Sequence changes in a nanobody modelled against an AlpA family regulator

The starting design was a nanobody (VHH) of 123 residues, set against an AlpA family transcriptional regulator from an unclassified Acidovorax. All structures and binding outcomes described here were predicted by computation, and none was measured. Residues are numbered sequentially along each chain, without an antibody numbering scheme.

Target, possibly one domain of the protein: MHASSAIEASGTRILRLPDTLKKTGLSKSGIYQRIRARTFPQPVRLGARAVGFVEREVDAFLSELMAKRTHAEGAKR

Starting design: QVQLVESGGGLVQAGGSLRLSCAASGRTFSTYNMAWFRQAPGKEREFVAAVVFQDITFYADSVKGRFTISRDNAKNTVFLQMNSLKPEDTAVYYCAAADFDFDIGDPSLAEYWGQGTQVTVSS

Backbone model:
């Protein structure tokens, strides 16, 4: 197990699909579609029979959505 | 509602190859994780391979390097290419659609099953 990423600020965390749905507010189909379109963080392997998402990458995805809202609101008016 | 239909089974000599197909019907095929299981007479159904999301694959140790799972979302089809077949691979092979968020390859988590296709490997 690599522990080097769990350092000073906030450690890197892996989210399983249920927590990713909860955090993003997206539906399961919404996440799958975005993974196929490469517009969502790609999942990583967690050993022999599990996958998950790097939380920092999911947070970056959410930040991009918030930036788009701000840009769209300015442009729309 | 998903319906799964396997095909491609048959009799093959040891060392040979078969390609199984699993045709799925249903609007949500692309959002299911897909897997193959097999069941030999008198044994419990066991995990063979899974494809998660688009292209993340998992294999039972007994088939790694010999079997390849793949999916074609445009055709709503999952495949199992089986090479270097052994008599121990003789079983009914089942296609399954499931949410494997907790334990990939747990048969109790499968939502839908196909009818199965027989694979017989003769020595």
């Amino acid at each position: 197990m690599h522990a080097s990423s769990a350092i000073e600020a906030s450690g890197t965390r892996i989210l399983r699909l249920p927590d990713t749905l909860k955090k993003t507010g997206l539906s399961k189909s919404g996440i799958y579609q975005r993974i196929r379109a490469r517009t969502f963080p790609q999942p990583v392997r967690l050993g022999a029979r599990a996958v998950g998402f790097v939380e920092r990458e999911v947070d970056a995805f959410l930040s991009e959505l918030m930036a788009k809202r701000t840009h769209a609101e300015g442009a729309k008016r | 509602q998903v319906q799964l239909v396997e095909s491609g089974g048959g009799l093959v000599q040891a060392g040979g190859s078969l390609r199984l197909s699993c045709a799925a019907s249903g609007r949500t095929f692309s959002t299911y994780n897909m897997a193959w299981f097999r069941q030999a007479p008198g044994k419990e159904r066991e995990f063979v391979a899974a494809v998660v999301f688009q292209d993340i694959t998992f294999y039972a140790d007994s088939v790694k390097g010999r079997f390849t799972i793949s999916r074609d979302n445009a055709k709503n089809t999952v495949f199992l290419q089986m090479n270097s077949l052994k008599p121990e691979d003789t079983a009914v092979y089942y296609c399954a659609a499931a949410d494997f968020d907790f334990d990939i390859g747990d048969p109790s988590l499968a939502e839908y099953w196909g009818q199965g296709t027989q694979v017989t490997v003769s020595s």

The nanobody lay across a helical surface and the neighbouring loops. Its CDR1 met the target's Ser29, Tyr32 and Arg36. In CDR2, Phe53 sat among the target's Tyr32, Ile35, Pro43, Val51 and Phe53, while Ile56, Thr57 and Phe58 followed the target loop from Pro43 to Val51. CDR3 reached the target's Arg16 to Pro18, Lys28, Arg49 and Ala50. Each trial altered the best design so far, called the parent sequence, which was replaced only when a variant improved on it.

Trial 1. With S30Y+F53W+F58M+I104V, predicted binding got worse. In the parent sequence, Ser30 made a backbone hydrogen bond to the target's Arg36, Phe53 occupied the hydrophobic patch, and Phe58 and Ile104 both rested against the target's Arg49. The variant could not be placed reliably, and the loss could not be assigned to any one change.

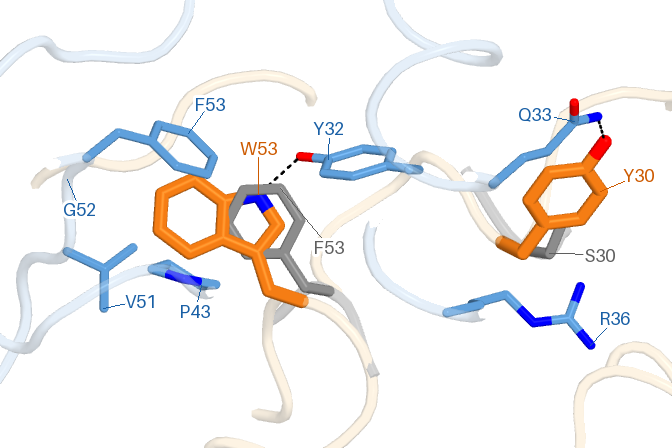
F53W and S30Y beside target Tyr32, Arg36, Pro43 and Val51, with old side chains in gray, new ones in orange and target residues in blue. These views use one predicted model apiece and draw its polar contacts as dashes; the discussion ignores those that don't recur across predictions.

Trial 2. F58V was expected to weaken binding. This CDR2 phenylalanine had covered the target's Ala48, Arg49 and Val51. A short, branched valine may have been unable to span that loop, although the variant's position was too uncertain to confirm this.

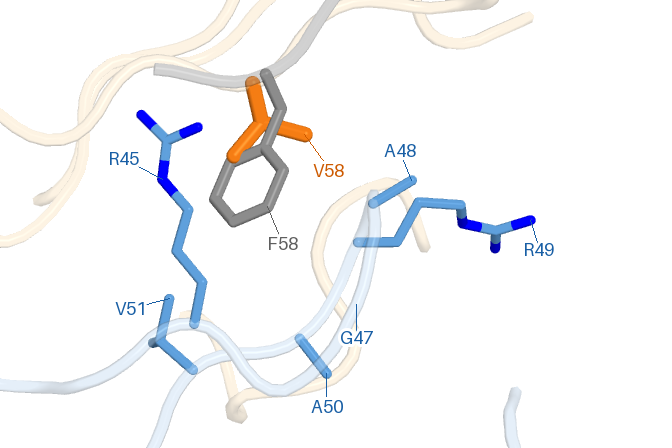
F58V beside target Ala48, Arg49 and Val51.

Trial 3. Under Y32F, the modelled interaction was essentially unaffected. The binder's Tyr32, in CDR1, only grazed the target's Tyr32, and phenylalanine made no lasting contact. The hydroxyl therefore seemed to contribute little.

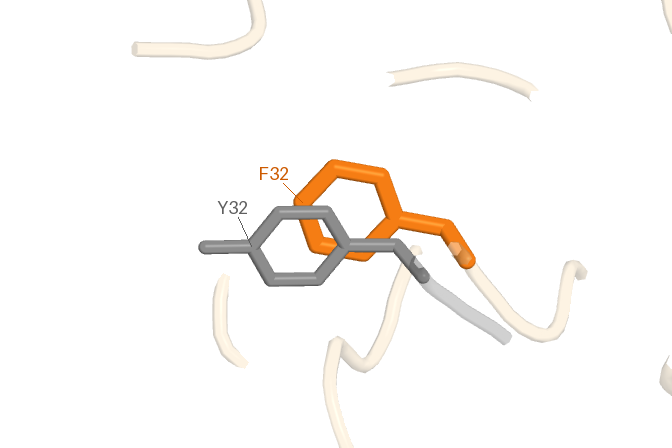
Y32F, with no target residue near enough to be drawn.

Trial 4. For D103G, predicted binding stayed about where it was. Asp103 in CDR3 had merely brushed the target's Arg49, and glycine lost even that. Despite their opposite charges, the pair apparently mattered little in this parent sequence.

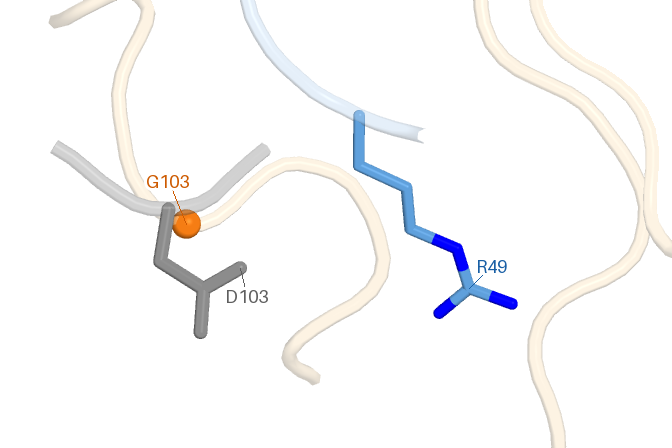
D103G beside target Arg49.

Trial 5. The prediction for F58W+I104Q was weaker binding. Phe58 and Ile104 had both packed against the target loop around Arg49, with Ile104 also hydrogen bonded to it backbone to backbone. A larger ring or a polar glutamine might have disturbed this fit, but no dependable pose emerged and the changes were not separated.

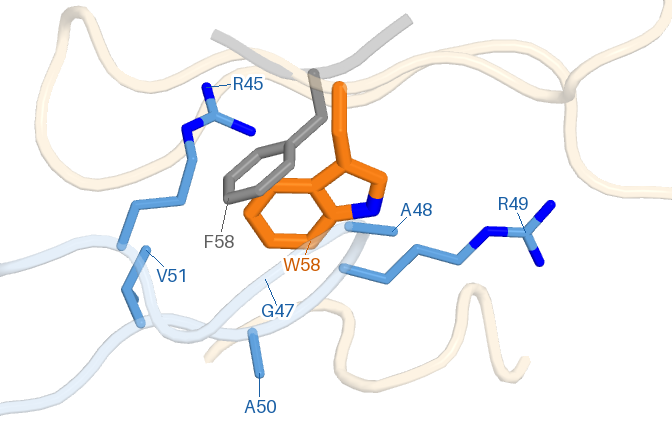
F58W beside target Ala48, Arg49 and Val51.

Trial 6. Under T28S+N33G+F58L+I104V, the computed interaction was little affected, though the variant's placement was doubtful. Thr28 had no stable contact, Asn33 had hydrogen bonded to the target's Tyr32, and the other two lined the Arg49 loop. Leucine may have retained enough hydrophobic reach at position 58, so an aromatic ring was not shown to be essential.

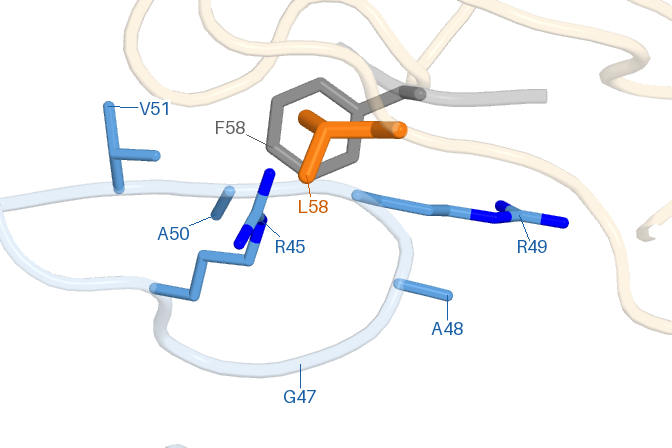
F58L beside target Ala48, Arg49 and Val51.

Trial 7. With T57E, predicted binding remained much the same. Thr57 in CDR2 held the target's Arg45 through its backbone, a bond that need not depend on the side chain. Glutamate brought no evident gain from the nearby positive charge, and its contacts could not be established.

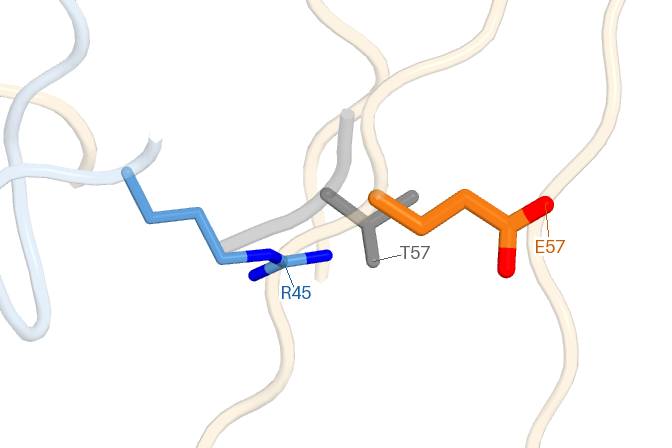
T57E beside target Arg45.

Trial 8. F53Y+D101Y was expected to leave binding roughly unchanged. The first change added a hydroxyl to the ring in the hydrophobic patch. The second replaced a CDR3 aspartate that touched the target's Leu17 and Pro18 and made a backbone hydrogen bond to Arg16. Without a trustworthy pose, tolerance of either remained tentative.

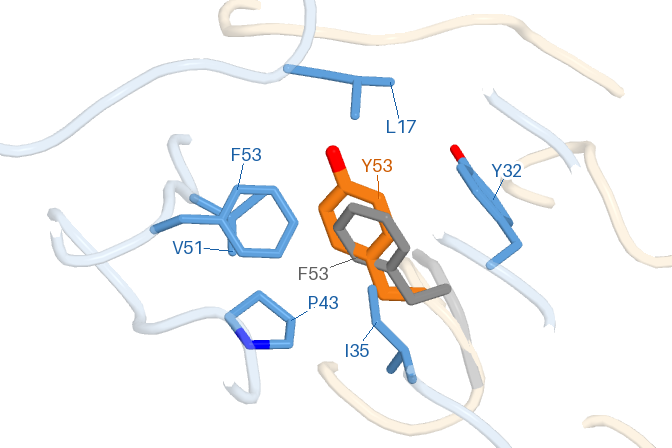
F53Y among target Tyr32, Ile35, Pro43, Val51 and Phe53.

Trial 9. Under Q54W+Y59W+D99Y+F102Y, the modelled interaction was favoured, and this variant became the parent sequence. Gln54 had rested on the target's Arg36, whereas tryptophan also packed against the target's Tyr32 and hydrogen bonded to its backbone. Position 99 traded a salt bridge with the target's Lys28 for packing on Lys28 and Leu17. Position 102 shifted from the target's Pro18 to Arg16, and position 59 stayed clear of the interface. CDR3 also gained backbone hydrogen bonds with the target's Arg49 and Val51. Aromatic rings can lie well along lysine and arginine side chains, but no single change could be credited here.

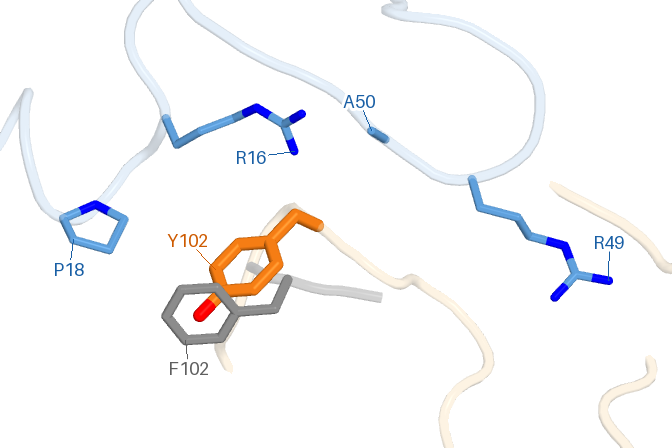
F102Y beside target Arg16 and Pro18.

Trial 10. With I104E, predicted binding declined. Ile104 had packed against the target's Arg49 and Ala50 while making backbone hydrogen bonds there. Glutamate offered a complementary charge, yet gave no credible pose. Together with trials 5 and 6, this suggested that the site preferred a nonpolar side chain.

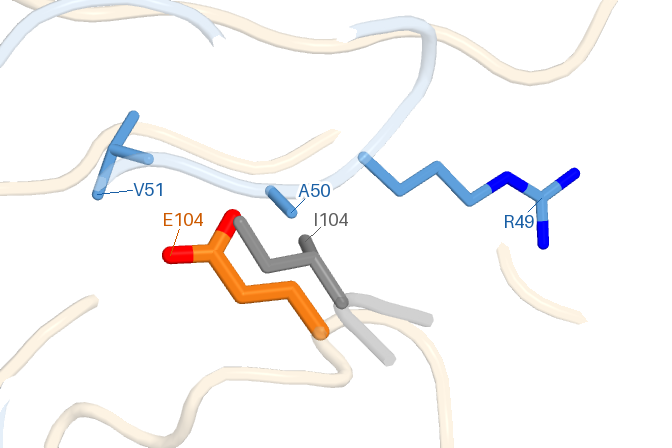
I104E beside target Arg49, Ala50 and Val51.

Trial 11. L109D was expected to strengthen binding, and was carried forward. Neither residue at this CDR3 position made steady contact with the target. Elsewhere, Asp101 gained a salt bridge to the target's Lys28 and packing on Pro18, while Trp54 lost its hydrogen bond and Tyr99 left the target's Leu17. The contacts gave no direct explanation, although a shift in the loop or added negative charge near a basic target might have helped.

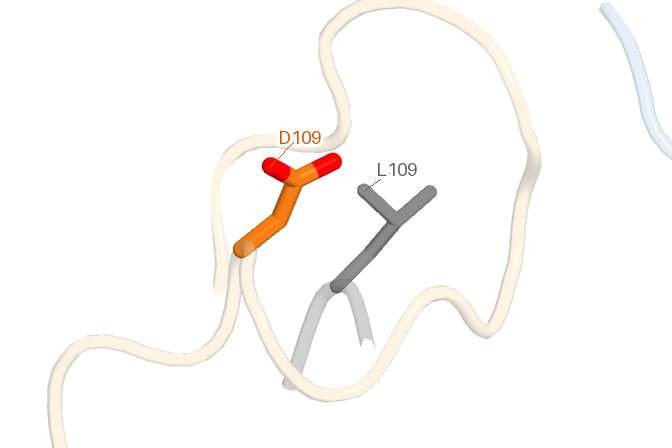
L109D, with no target residue within drawing distance.

Trial 12. Under S30M, the computed interaction was largely unaffected. Ser30 in CDR1 had by then only skimmed the target's Arg36. Methionine packed against it and made backbone hydrogen bonds to Arg36 and Gln33, but the binder's Thr31 and Asn73 lost contacts, perhaps cancelling the gain. The change was not kept.

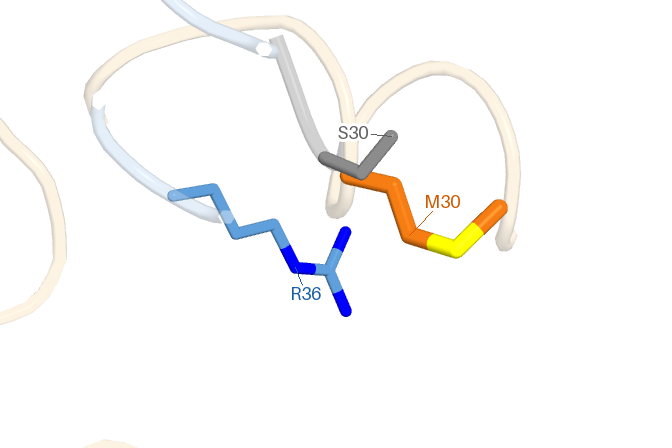
S30M beside target Arg36.

Trial 13. For I56W, predicted binding improved, giving a new parent sequence. Isoleucine had touched the target's Pro43 and Val51, and tryptophan extended this to Val44 and Arg45. The broad indole probably covered more of this largely nonpolar loop surface, outweighing lost contacts such as that between the binder's Phe53 and the target's Phe53.

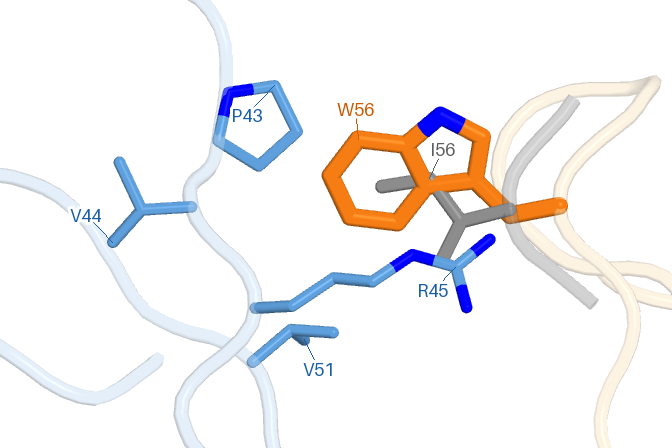
I56W beside target Pro43, Val44, Arg45 and Val51.

Trial 14. Y99D was expected to weaken binding greatly. Tyr99 in CDR3 had packed against the target's Lys28, Ser29 and Tyr32. Restoring aspartate left only the salt bridge with Lys28, and Ile104 lost a backbone hydrogen bond to the target's Arg49. This reversal isolated one change from trial 9 and suggested that covering the helix was worth more than the charge pair, perhaps because Asp101 already paired with Lys28 in the parent sequence.

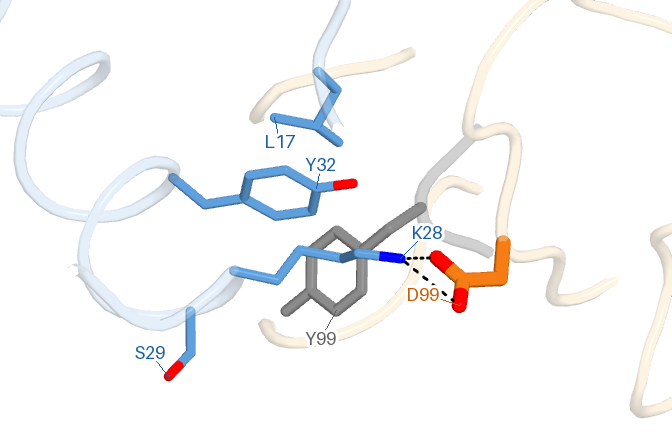
Y99D beside target Leu17, Lys28, Ser29 and Tyr32.

Trial 15. Under F100Y+D101T, the modelled interaction was strongly disfavoured, and no reliable pose was found. In CDR3, Phe100 had lightly touched the target's Leu17, while Asp101 packed on Pro18 and paired with Lys28. Losing that salt bridge, which Asp101 had lacked in trial 8, or adding a hydroxyl near nonpolar residues could each have been responsible.

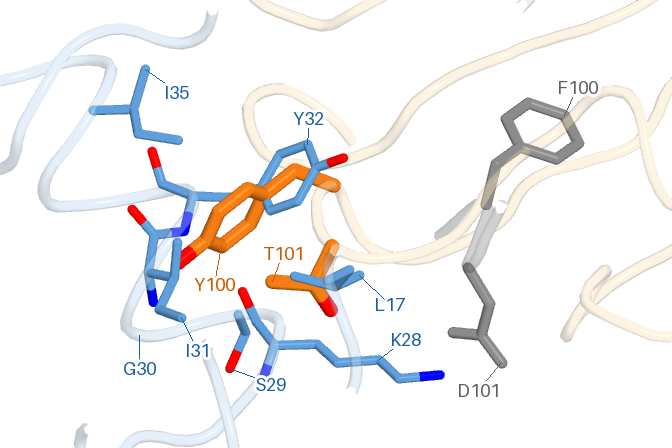
F100Y+D101T laid onto the pose of the parent sequence, near target Leu17, Lys28, Tyr32 and Ile35.

Trial 16. With N33Y+Y102N, predicted binding got better, and both changes were retained. Position 33 in CDR1 lost its hydrogen bond to the target's Tyr32 but kept packing against it, now with an aromatic ring. Asn102 only grazed the target's Arg16, giving up the tyrosine's backbone hydrogen bond there and its packing on Arg16 and Pro18. New backbone hydrogen bonds ran from the binder's Phe29 to the target's Arg36, and from its Tyr32 and Phe53 to the target's Tyr32. A closer seating on the helix may have outweighed the losses, though neither change was tested alone.

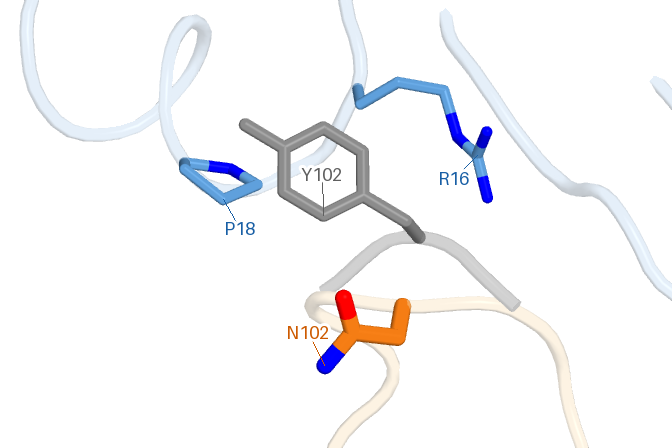
Y102N beside target Arg16 and Pro18.

Trial 17. F29I was expected to make little difference to binding, and was not adopted. Both residues hydrogen bonded to the target's Arg36 through the backbone, which plausibly made this CDR1 side chain unimportant for the contact. The binder's Thr31 moved from the target's Ser29 to Gln33.

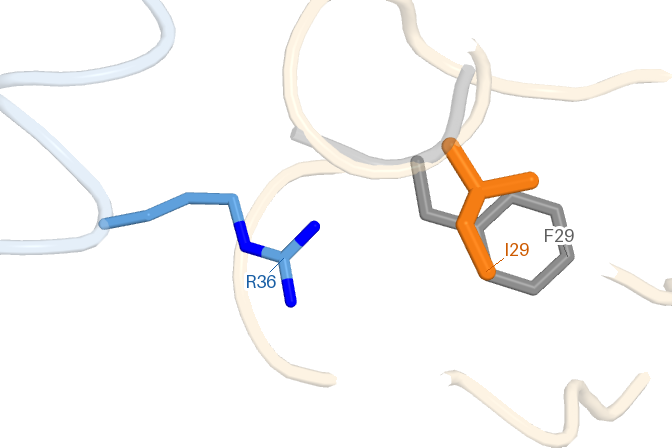
F29I beside target Arg36.

The best design overall came from trial 16 and carried N33Y+Q54W+I56W+Y59W+D99Y+F102N+L109D. Its predicted binding was far better than that of the start, and its interface was modelled with confidence.

Final design: QVQLVESGGGLVQAGGSLRLSCAASGRTFSTYYMAWFRQAPGKEREFVAAVVFWDWTFWADSVKGRFTISRDNAKNTVFLQMNSLKPEDTAVYYCAAAYFDNDIGDPSDAEYWGQGTQVTVSS

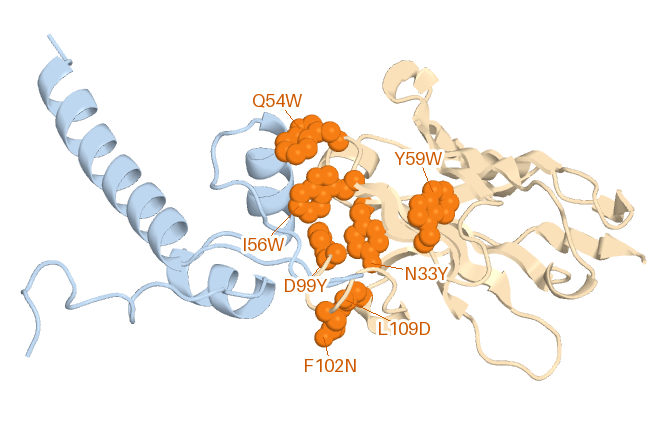
The whole final complex, with the target in pale blue, the binder in pale orange and side chains differing from the start as orange spheres.

Taken together, the predictions favoured broad aromatic coverage of this basic target. The clearest cases were the binder's Trp56 on the target's Pro43 to Arg45 and Val51, and Tyr99 against the target's Lys28 and Ser29. The binder's Phe53 and Phe100 filled the patch around the target's Tyr32 and Val51, with Tyr33 on Tyr32 and Trp54 along Ile35, Arg36 and Arg38, although their individual contributions were not isolated. The target's Arg49 loop appeared to want hydrophobic partners, best Phe58 and Ile104, alongside backbone hydrogen bonds.

Acidic residues suited particular places: Asp101 paired with the target's Lys28, Asp103 came to pair with Arg16, and Asp109 helped without direct contact. The predictions argued against valine at position 58, against changing positions 100 and 101 to tyrosine and threonine together, and against replacing the packing residues at 99 or 104 with an acid simply because a positive charge lay nearby.